# Designing a minibinder against a GNAT family N-acetyltransferase

Target, a GNAT family N-acetyltransferase: MPMIIRPIQNKDLASASLAISEATQACTALDQTDVAEFLASWNETANSLLHEPEPNHAITLVAQMGDEVVAVVQLNQDGEIKLFYVTPRWQRRGIGRALLAELALNAQCMNINSLQIYSSNNARLFFLEHGFHAEQHDFSDWLVADLTKWKIKYEQQTTH

Starting minibinder: DVRERRKRIERRVREIVEENPDATLVEIRDIAQEELPDLIENPDDLPVMFAVVFALVMERERQ

A model of the two together, with the target as the first chain:
Amino acid sequence: MPMIIRPIQNKDLASASLAISEATQACTALDQTDVAEFLASWNETANSLLHEPEPNHAITLVAQMGDEVVAVVQLNQDGEIKLFYVTPRWQRRGIGRALLAELALNAQCMNINSLQIYSSNNARLFFLEHGFHAEQHDFSDWLVADLTKWKIKYEQQTTH
Amino acid sequence: DVRERRKRIERRVREIVEENPDATLVEIRDIAQEELPDLIENPDDLPVMFAVVFALVMERERQ
């Protein structure tokens, strides 16, 4: 499988925006113009952060299949996942898991031992299946993963 | 400190959504950006604010 996971670039912004838009397609009650404007401002912010060098702020990774971006993840230095989207047609094909594995490796290199994400409906089950759990002492929908329990053994046995 | 700031952002955005039950994603975004000085001081918080706004508004609309 010719999947490439790499940092986001300016050329990816249109494909990343499309991936996010496809992930939100089930929300038909909202004004499509409002959703598009909101996502445009989100993508504008991601573009601004993209111009800043790693490791200053966040790591933004994309999964690429051929010439298409099919998934996006963004991690802060505190271990919070700010974005996690896989296009619907590529879901449940191991792309999300591969993206999490690469993200977890990056987090451990930054001495981050837990990941946090504010979950959405469908993504919630995915994260629960991949080592995240709900914080029962907090009424928010945050999910947390303890990376010290993940037995990550340098999954990159070949360099890219 | 960073965890406290993130929880403050989530709490304030939740209040904004509750105080403005008819507000759109863009309207909530604008209110949050004007009210949360942490977003000016910590630009890395902006994607968190976007994610929380998106999640809470979408949850509201599914009900």
């Amino acid at each position: 499988m010719p999947m490439i996971i790499r940092p986001i670039q300016n050329k990816d912004l249109a494909s990343a925006s499309l991936a996010i838009s496809e992930a939100t397609q089930a929300c038909t009650a909202l004004d499509q113009t409002d959703v598009a404007e909101f996502l445009a401002s989100w993508n504008e912010t991601a573009n601004s952060l993209l111009h800043e060098p790693e490791p200053n702020h966040a790591i933004t990774l994309v999964a690429q299949m051929g010439d298409e971006v099919v998934a996006v993840v963004q991690l802060n230095q505190d271990g919070e996942i700010k974005l996690f989207y896989v296009t619907p047609r590529w879901q449940r094909r191991g792309i999300g898991r591969a993206l999490l594995a690469e993200l977890a490796l990056n987090a451990q290199c930054m001495n981050i031992n837990s990941l946090q994400i504010y979950s959405s409906n469908n993504a919630r089950l995915f994260f629960l299946e991949h080592g995240f759990h709900a914080e029962q002492h907090d009424f928010s929908d945050w999910l947390v993963a303890d990376l010290t329990k993940w037995k990550i053994k340098y999954e990159q046995q070949t360099t890219h | 400190d960073v965890r406290e700031r993130r929880k403050r952002i989530e709490r304030r955005v939740r209040e904004i959504v509750e105080e403005n039950p008819d507000a759109t994603l863009v309207e909530i975004r604008d209110i949050a950006q004007e009210e949360l000085p942490d977003l000016i001081e910590n630009p890395d918080d902006l994607p968190v604010m976007f994610a929380v706004v998106f999640a809470l508004v979408m949850e509201r609309e599914r009900q």

All structures and outcomes here were predicted computationally, not measured in a laboratory.

## 1. Position 26

With lysine in place of the binder's Val26, in its second helix, the modelled interface deteriorated sharply. Valine had packed against target Asp34, Glu37 and Phe38, with a backbone hydrogen bond to Asp34. The candidate could not be placed reliably; despite the nearby acids, lysine may have been too long to fit.

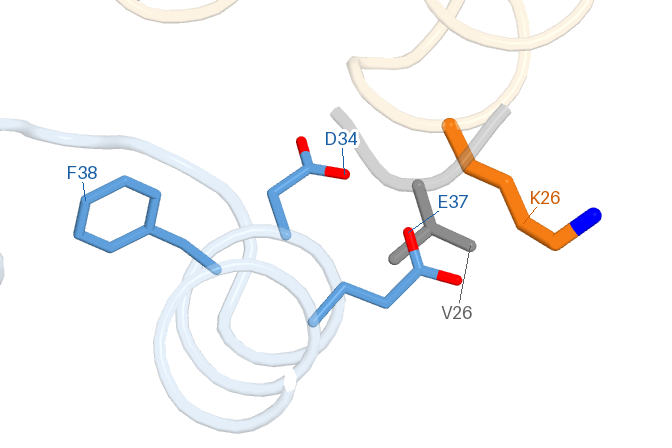
Lysine in place of Val26 near target Asp34, Glu37 and Phe38, with the old side chain gray, the new one orange and target residues blue. Each close-up shows one of several predicted models, with close polar atoms joined by dashes; the text goes by what most predictions agree on, which may be fewer bonds.

## 2. Position 47

Leucine in place of Pro47, in the binder's third helix, was predicted to be helpful and entered the running best. It kept proline's contacts with target Thr45 and Leu49 and added Ala46, while binder Pro43 also reached Leu49. The larger hydrophobic side chain probably covered this stretch of target helix more fully.

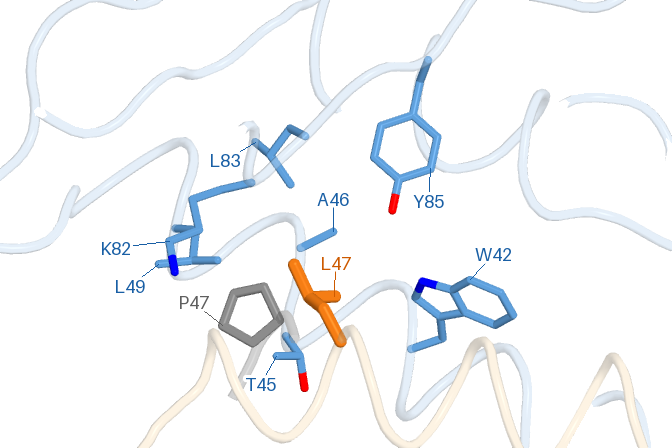
Leucine in place of Pro47, with target residues including Thr45, Ala46 and Leu49.

## 3. Position 58

Glutamate in place of the binder's Met58, in the third helix, was predicted to be very harmful. Methionine had rested on target loop residues Thr28 and Leu30. The binder shifted, leaving glutamate against target Leu39 and Ala40 and hydrogen-bonded to Asn43. A charge apparently suited the original, largely nonpolar site poorly.

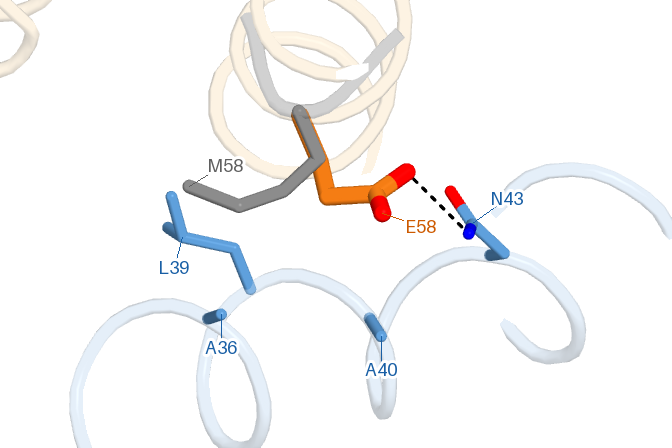
Glutamate in place of Met58 near target Leu39, Ala40 and Asn43, with the old binder laid onto the new pose.

## 4. Position 6

The modelled interface improved with histidine in place of Arg6, in the binder's first helix, and this replacement was carried forward. Arginine had formed a salt bridge with target Glu80 but sat near the positive Lys82. Histidine hydrogen-bonded to Glu80 and kept the packing on target Trp142. Being mostly neutral, it plausibly relieved the repulsion.

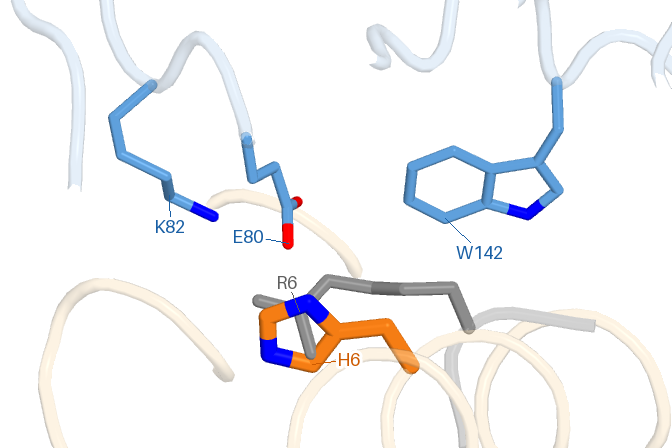
Histidine in place of Arg6 beside target Glu80, Lys82 and Trp142.

## 5. Position 52

Alanine in place of Val52, in the binder's third helix, made the modelled interface deteriorate. Both side chains touched target Tyr118, but binder Ala55 lost its contact with that ring, and binder Asp44 its backbone hydrogen bond to target Lys82. Valine's bulk may have helped seat the helix.

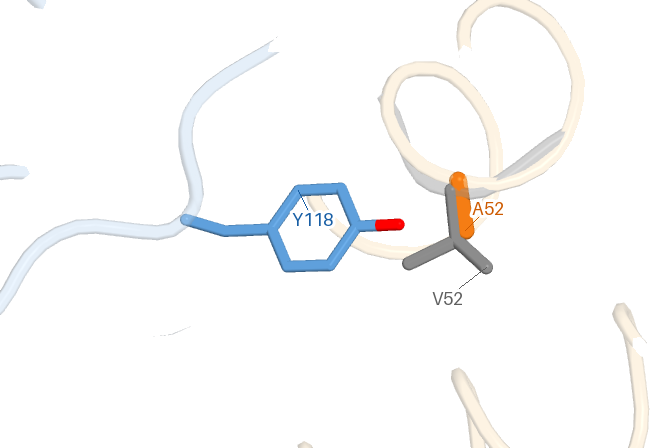
Alanine in place of Val52 next to target Tyr118.

## 6. Position 29

Glutamine in place of Arg29, in the binder's second helix, was predicted to do severe harm. Arginine had made a salt bridge to target Glu37, packed on Phe38 and hydrogen-bonded to Ser41. No dependable binding arrangement emerged for the candidate, perhaps because glutamine is both shorter and uncharged.

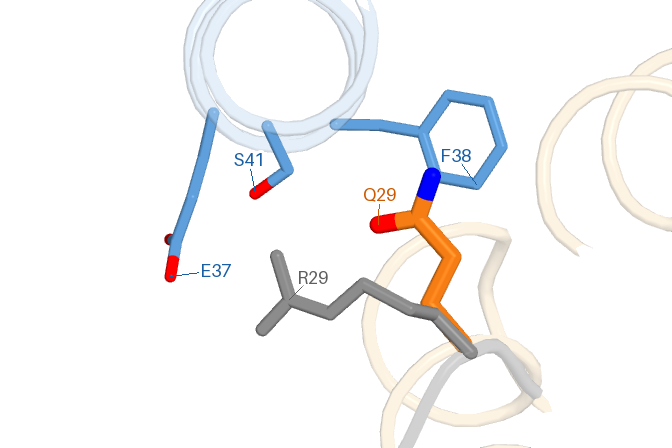
Glutamine in place of Arg29, laid onto the earlier pose near target Glu37, Phe38 and Ser41.

## 7. Position 54

The modelled interface deteriorated badly with serine in place of the binder's Phe54. From the third helix, the ring had nestled among target Ala26, Phe38, Leu39 and Trp42. With serine, the binder's placement became uncertain. A small polar side chain presumably left this hydrophobic patch unfilled.

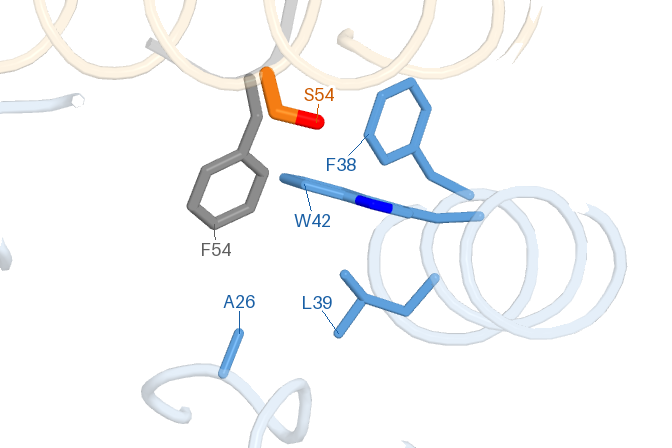
Serine in place of Phe54, laid onto the earlier pose near target Ala26, Phe38, Leu39 and Trp42.

## 8. Position 56

Lysine in place of Leu56, also in the binder's third helix, was predicted to be highly harmful. The candidate found no convincing position on the target. Leucine had only grazed target Tyr118, so its contacts do not explain the result; it may have supported the binder's own fold.

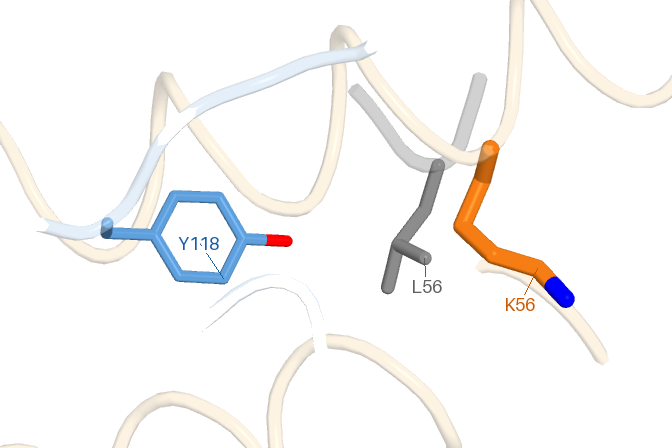
Lysine in place of Leu56, laid onto the earlier pose near target Tyr118.

## 9. Position 48

With alanine in place of the binder's Val48, the modelled interface deteriorated. Valine had reached from the third helix to Trp142, on a target strand, whereas alanine made no consistent target contact and was probably too short. Binder Asp44 also lost its backbone hydrogen bond to target Lys82.

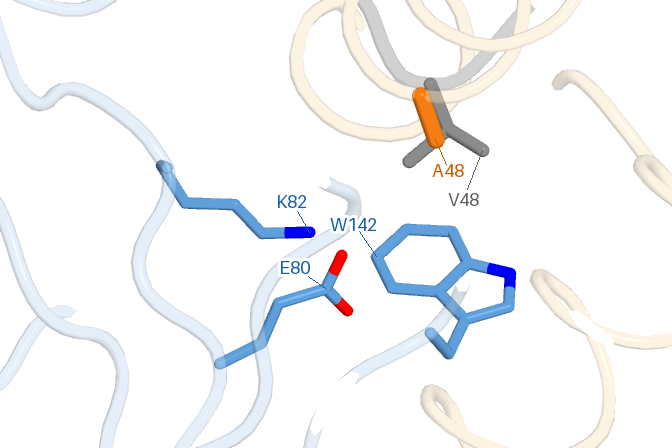
Alanine in place of Val48 near target Glu80, Lys82 and Trp142.

## 10. Position 52

Tryptophan in place of the binder's Val52 was predicted to be harmful. It kept the packing on target Tyr118, hydrogen-bonded to it and reached Asp141. However, binder His6 lost its hydrogen bond to target Glu80, and binder Lys7 its salt bridge to target Glu135. Together with the alanine result, this suggested that a medium size fitted best.

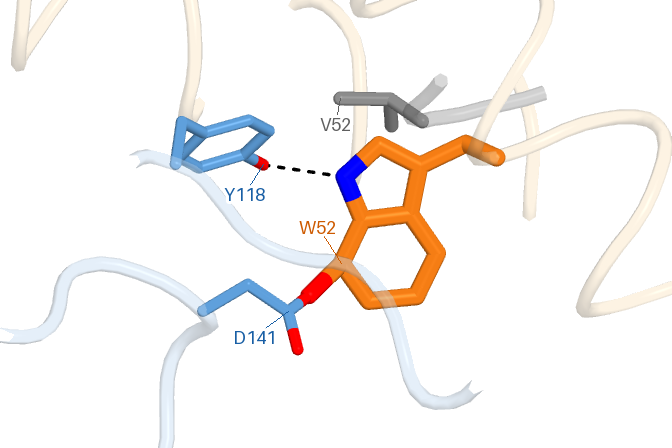
Tryptophan in place of Val52 beside target Tyr118 and Asp141.

## 11. Position 3

Leucine in place of Arg3, in the binder's first helix, improved the modelled interface and joined the running best. It gave up arginine's salt bridge to target Glu135, kept the contact with Gln116, and packed on Asp78 and Glu80. Binder Lys7 also settled against target Trp142. Closer packing seemingly outweighed the lost charge pair.

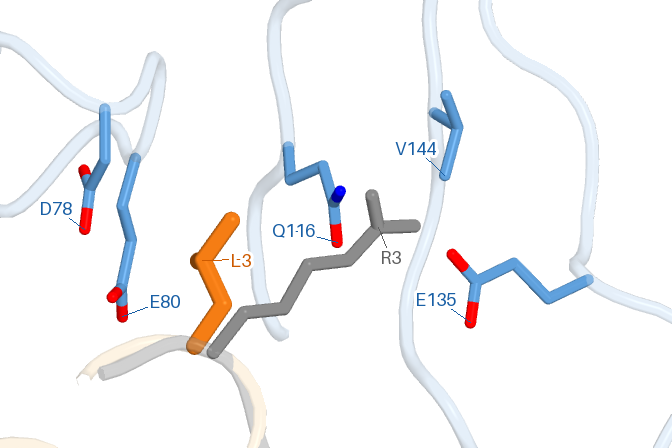
Leucine in place of Arg3, with target residues including Asp78, Glu80, Gln116 and Glu135.

## 12. Position 26

Serine in place of the binder's Val26 was predicted to be harmless, though no better, so valine stayed. Serine lost valine's packing but kept the backbone hydrogen bond to target Asp34 and added one through its side chain, which may have compensated. Unlike lysine, both residues are compact.

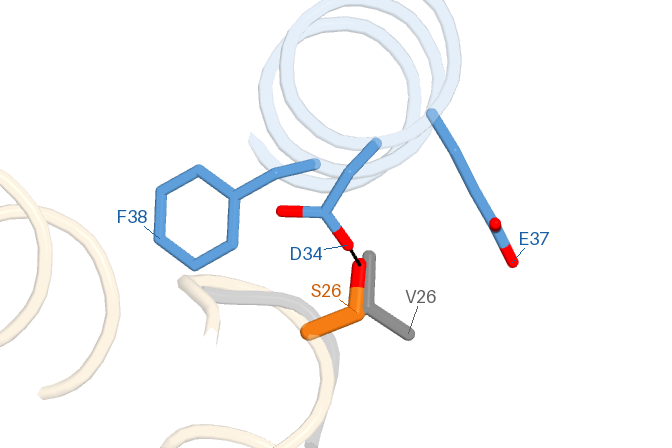
Serine in place of Val26 near target Asp34, Glu37 and Phe38.

## 13. Position 29

The modelled interface deteriorated with lysine in place of the binder's Arg29. Lysine still lay against target Phe38, but the salt bridge to Glu37 and hydrogen bond to Ser41 disappeared. Its single amino group apparently could not span these partners as arginine's broad guanidinium group had.

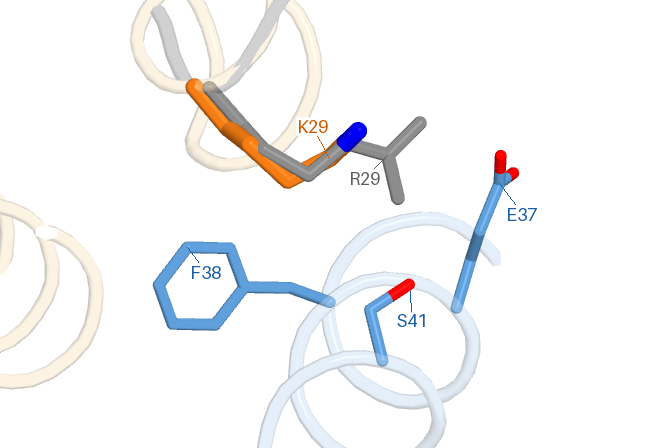
Lysine in place of Arg29 beside target Glu37, Phe38 and Ser41.

## 14. Position 51

Glutamine in place of Ala51, in the binder's third helix, was predicted to be helpful, and this candidate became the running best. Like alanine, it touched target Trp42 and Tyr118, perhaps filling the space between them better. Elsewhere, binder Leu47 gained contact with Trp42 and binder Arg62 hydrogen-bonded to target Asn121, although some contacts with target Glu80 and Lys82 were lost.

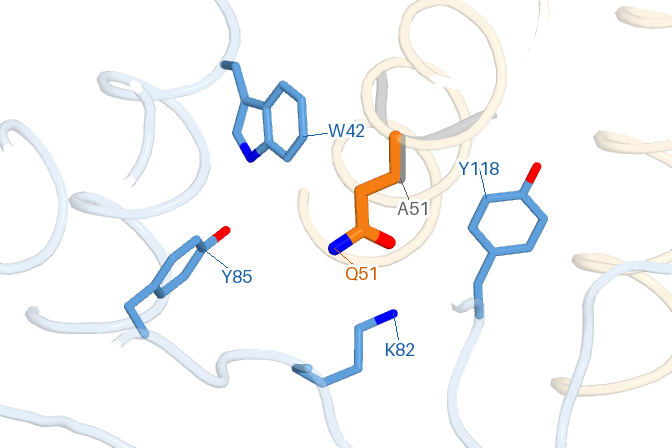
Glutamine in place of Ala51 among target Trp42, Lys82, Tyr85 and Tyr118.

## 15. Position 29

Lysine in place of the binder's Arg29, now alongside Gln51, left the modelled interface about unchanged and was not kept. Again it retained only the packing on target Phe38. These contacts do not explain the milder outcome, so arginine's advantage over lysine appeared modest or dependent on context.

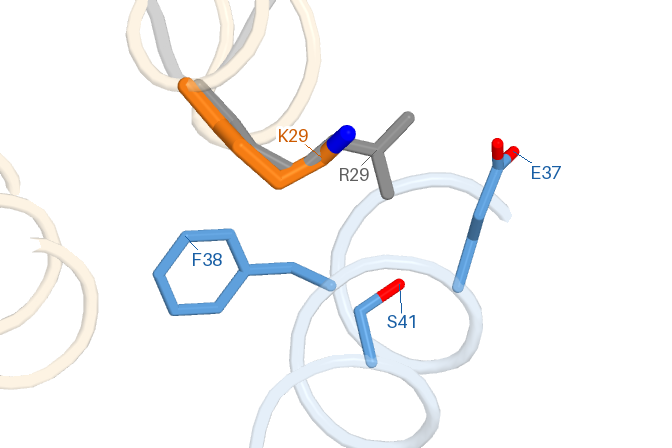
Lysine in place of Arg29 in the Gln51 design, near target Glu37, Phe38 and Ser41.

## 16. Position 44

Lysine in place of Asp44, near the start of the binder's third helix, was predicted to be harmful. Aspartate had hydrogen-bonded to target Asn76 and, through the backbone, to Lys82, while lying near the like-charged Glu54. Lysine lost the Asn76 and Glu54 contacts but packed on Lys82 and bonded to its backbone. Pairing positive side chains may have been costly.

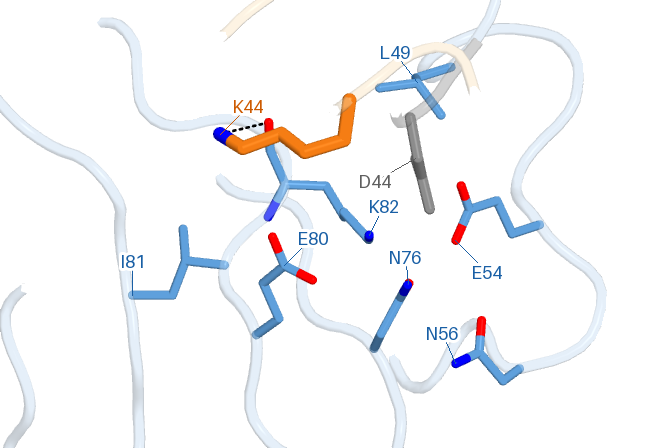
Lysine in place of Asp44, with target residues including Glu54, Asn76 and Lys82.

## 17. Position 48

Phenylalanine in place of the binder's Val48 caused the modelled interface to deteriorate. The ring kept contact with target Trp142 and added Tyr118, but binder Glu10 lost its hydrogen bonds to Trp142 and the backbone of target Asp141. Where alanine had seemed too small, phenylalanine probably crowded its neighbours.

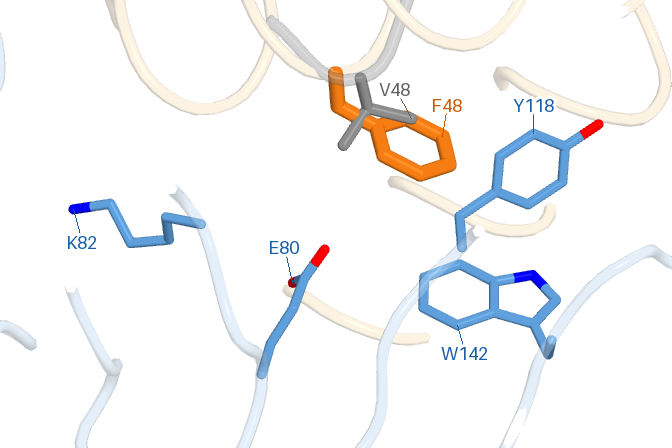
Phenylalanine in place of Val48 near target Glu80, Lys82, Tyr118 and Trp142.

## 18. Position 44

With glycine in place of the binder's Asp44, the modelled interface held roughly steady, and aspartate was retained. Of its contacts, only the backbone hydrogen bond to target Lys82 survived. The side chain thus seemed dispensable, perhaps because repulsion from target Glu54 had offset its benefits, and lysine's penalty more likely came from added charge or bulk.

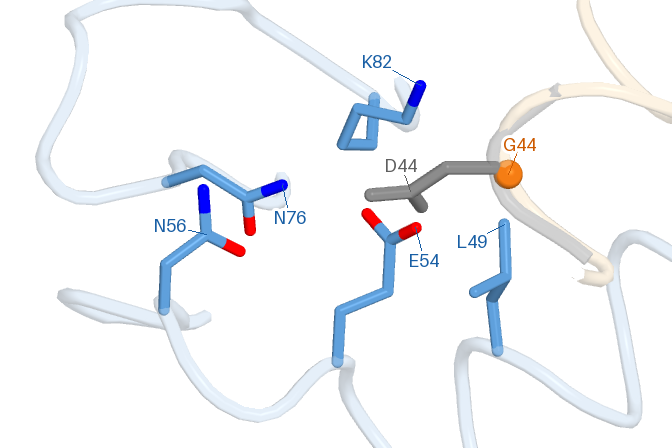
Glycine in place of Asp44, with target residues including Glu54, Asn76 and Lys82.

## The final design

Candidate 14 was the overall best, combining Leu3, His6, Leu47 and Gln51. Its interface was predicted with confidence and was far better than the starting one.

Final sequence: DVLERHKRIERRVREIVEENPDATLVEIRDIAQEELPDLIENPDDLLVMFQVVFALVMERERQ

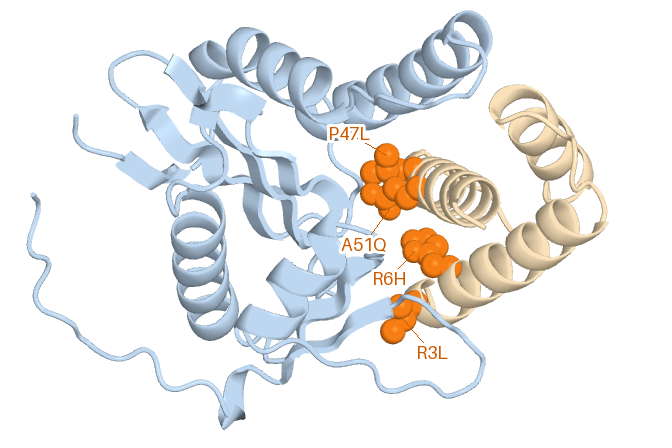
The final complex, with the target pale blue, the binder pale orange and side chains differing from the start as orange spheres.

## What this target wants from a binder

The predictions favor hydrophobic cover for the target helix bearing Phe38 and Trp42: an aromatic ring at binder position 54 and leucine at 47, supported by the untested Leu25 and Phe50. Beside them, they favor a compact residue at binder position 26, facing target Asp34, and arginine at 29, reaching target Glu37 and Ser41; lysine at 29 was tolerated only in the later design.

Around target Tyr118 and Trp142, they favor medium-sized valines at binder positions 48 and 52, and glutamine over alanine at 51. Near target Glu80 and Gln116, histidine at binder position 6 and leucine at 3 were preferred to arginines, despite the salt bridges surrendered. Binder position 44 accepted aspartate or glycine.

The predictions argue against shrinking binder Phe54, putting glutamine at 29, replacing Leu56 or Met58 with charged residues, and placing lysine at 26 or 44. They also disfavor large rings at 48 and 52, where new contacts came at the expense of hydrogen bonds elsewhere.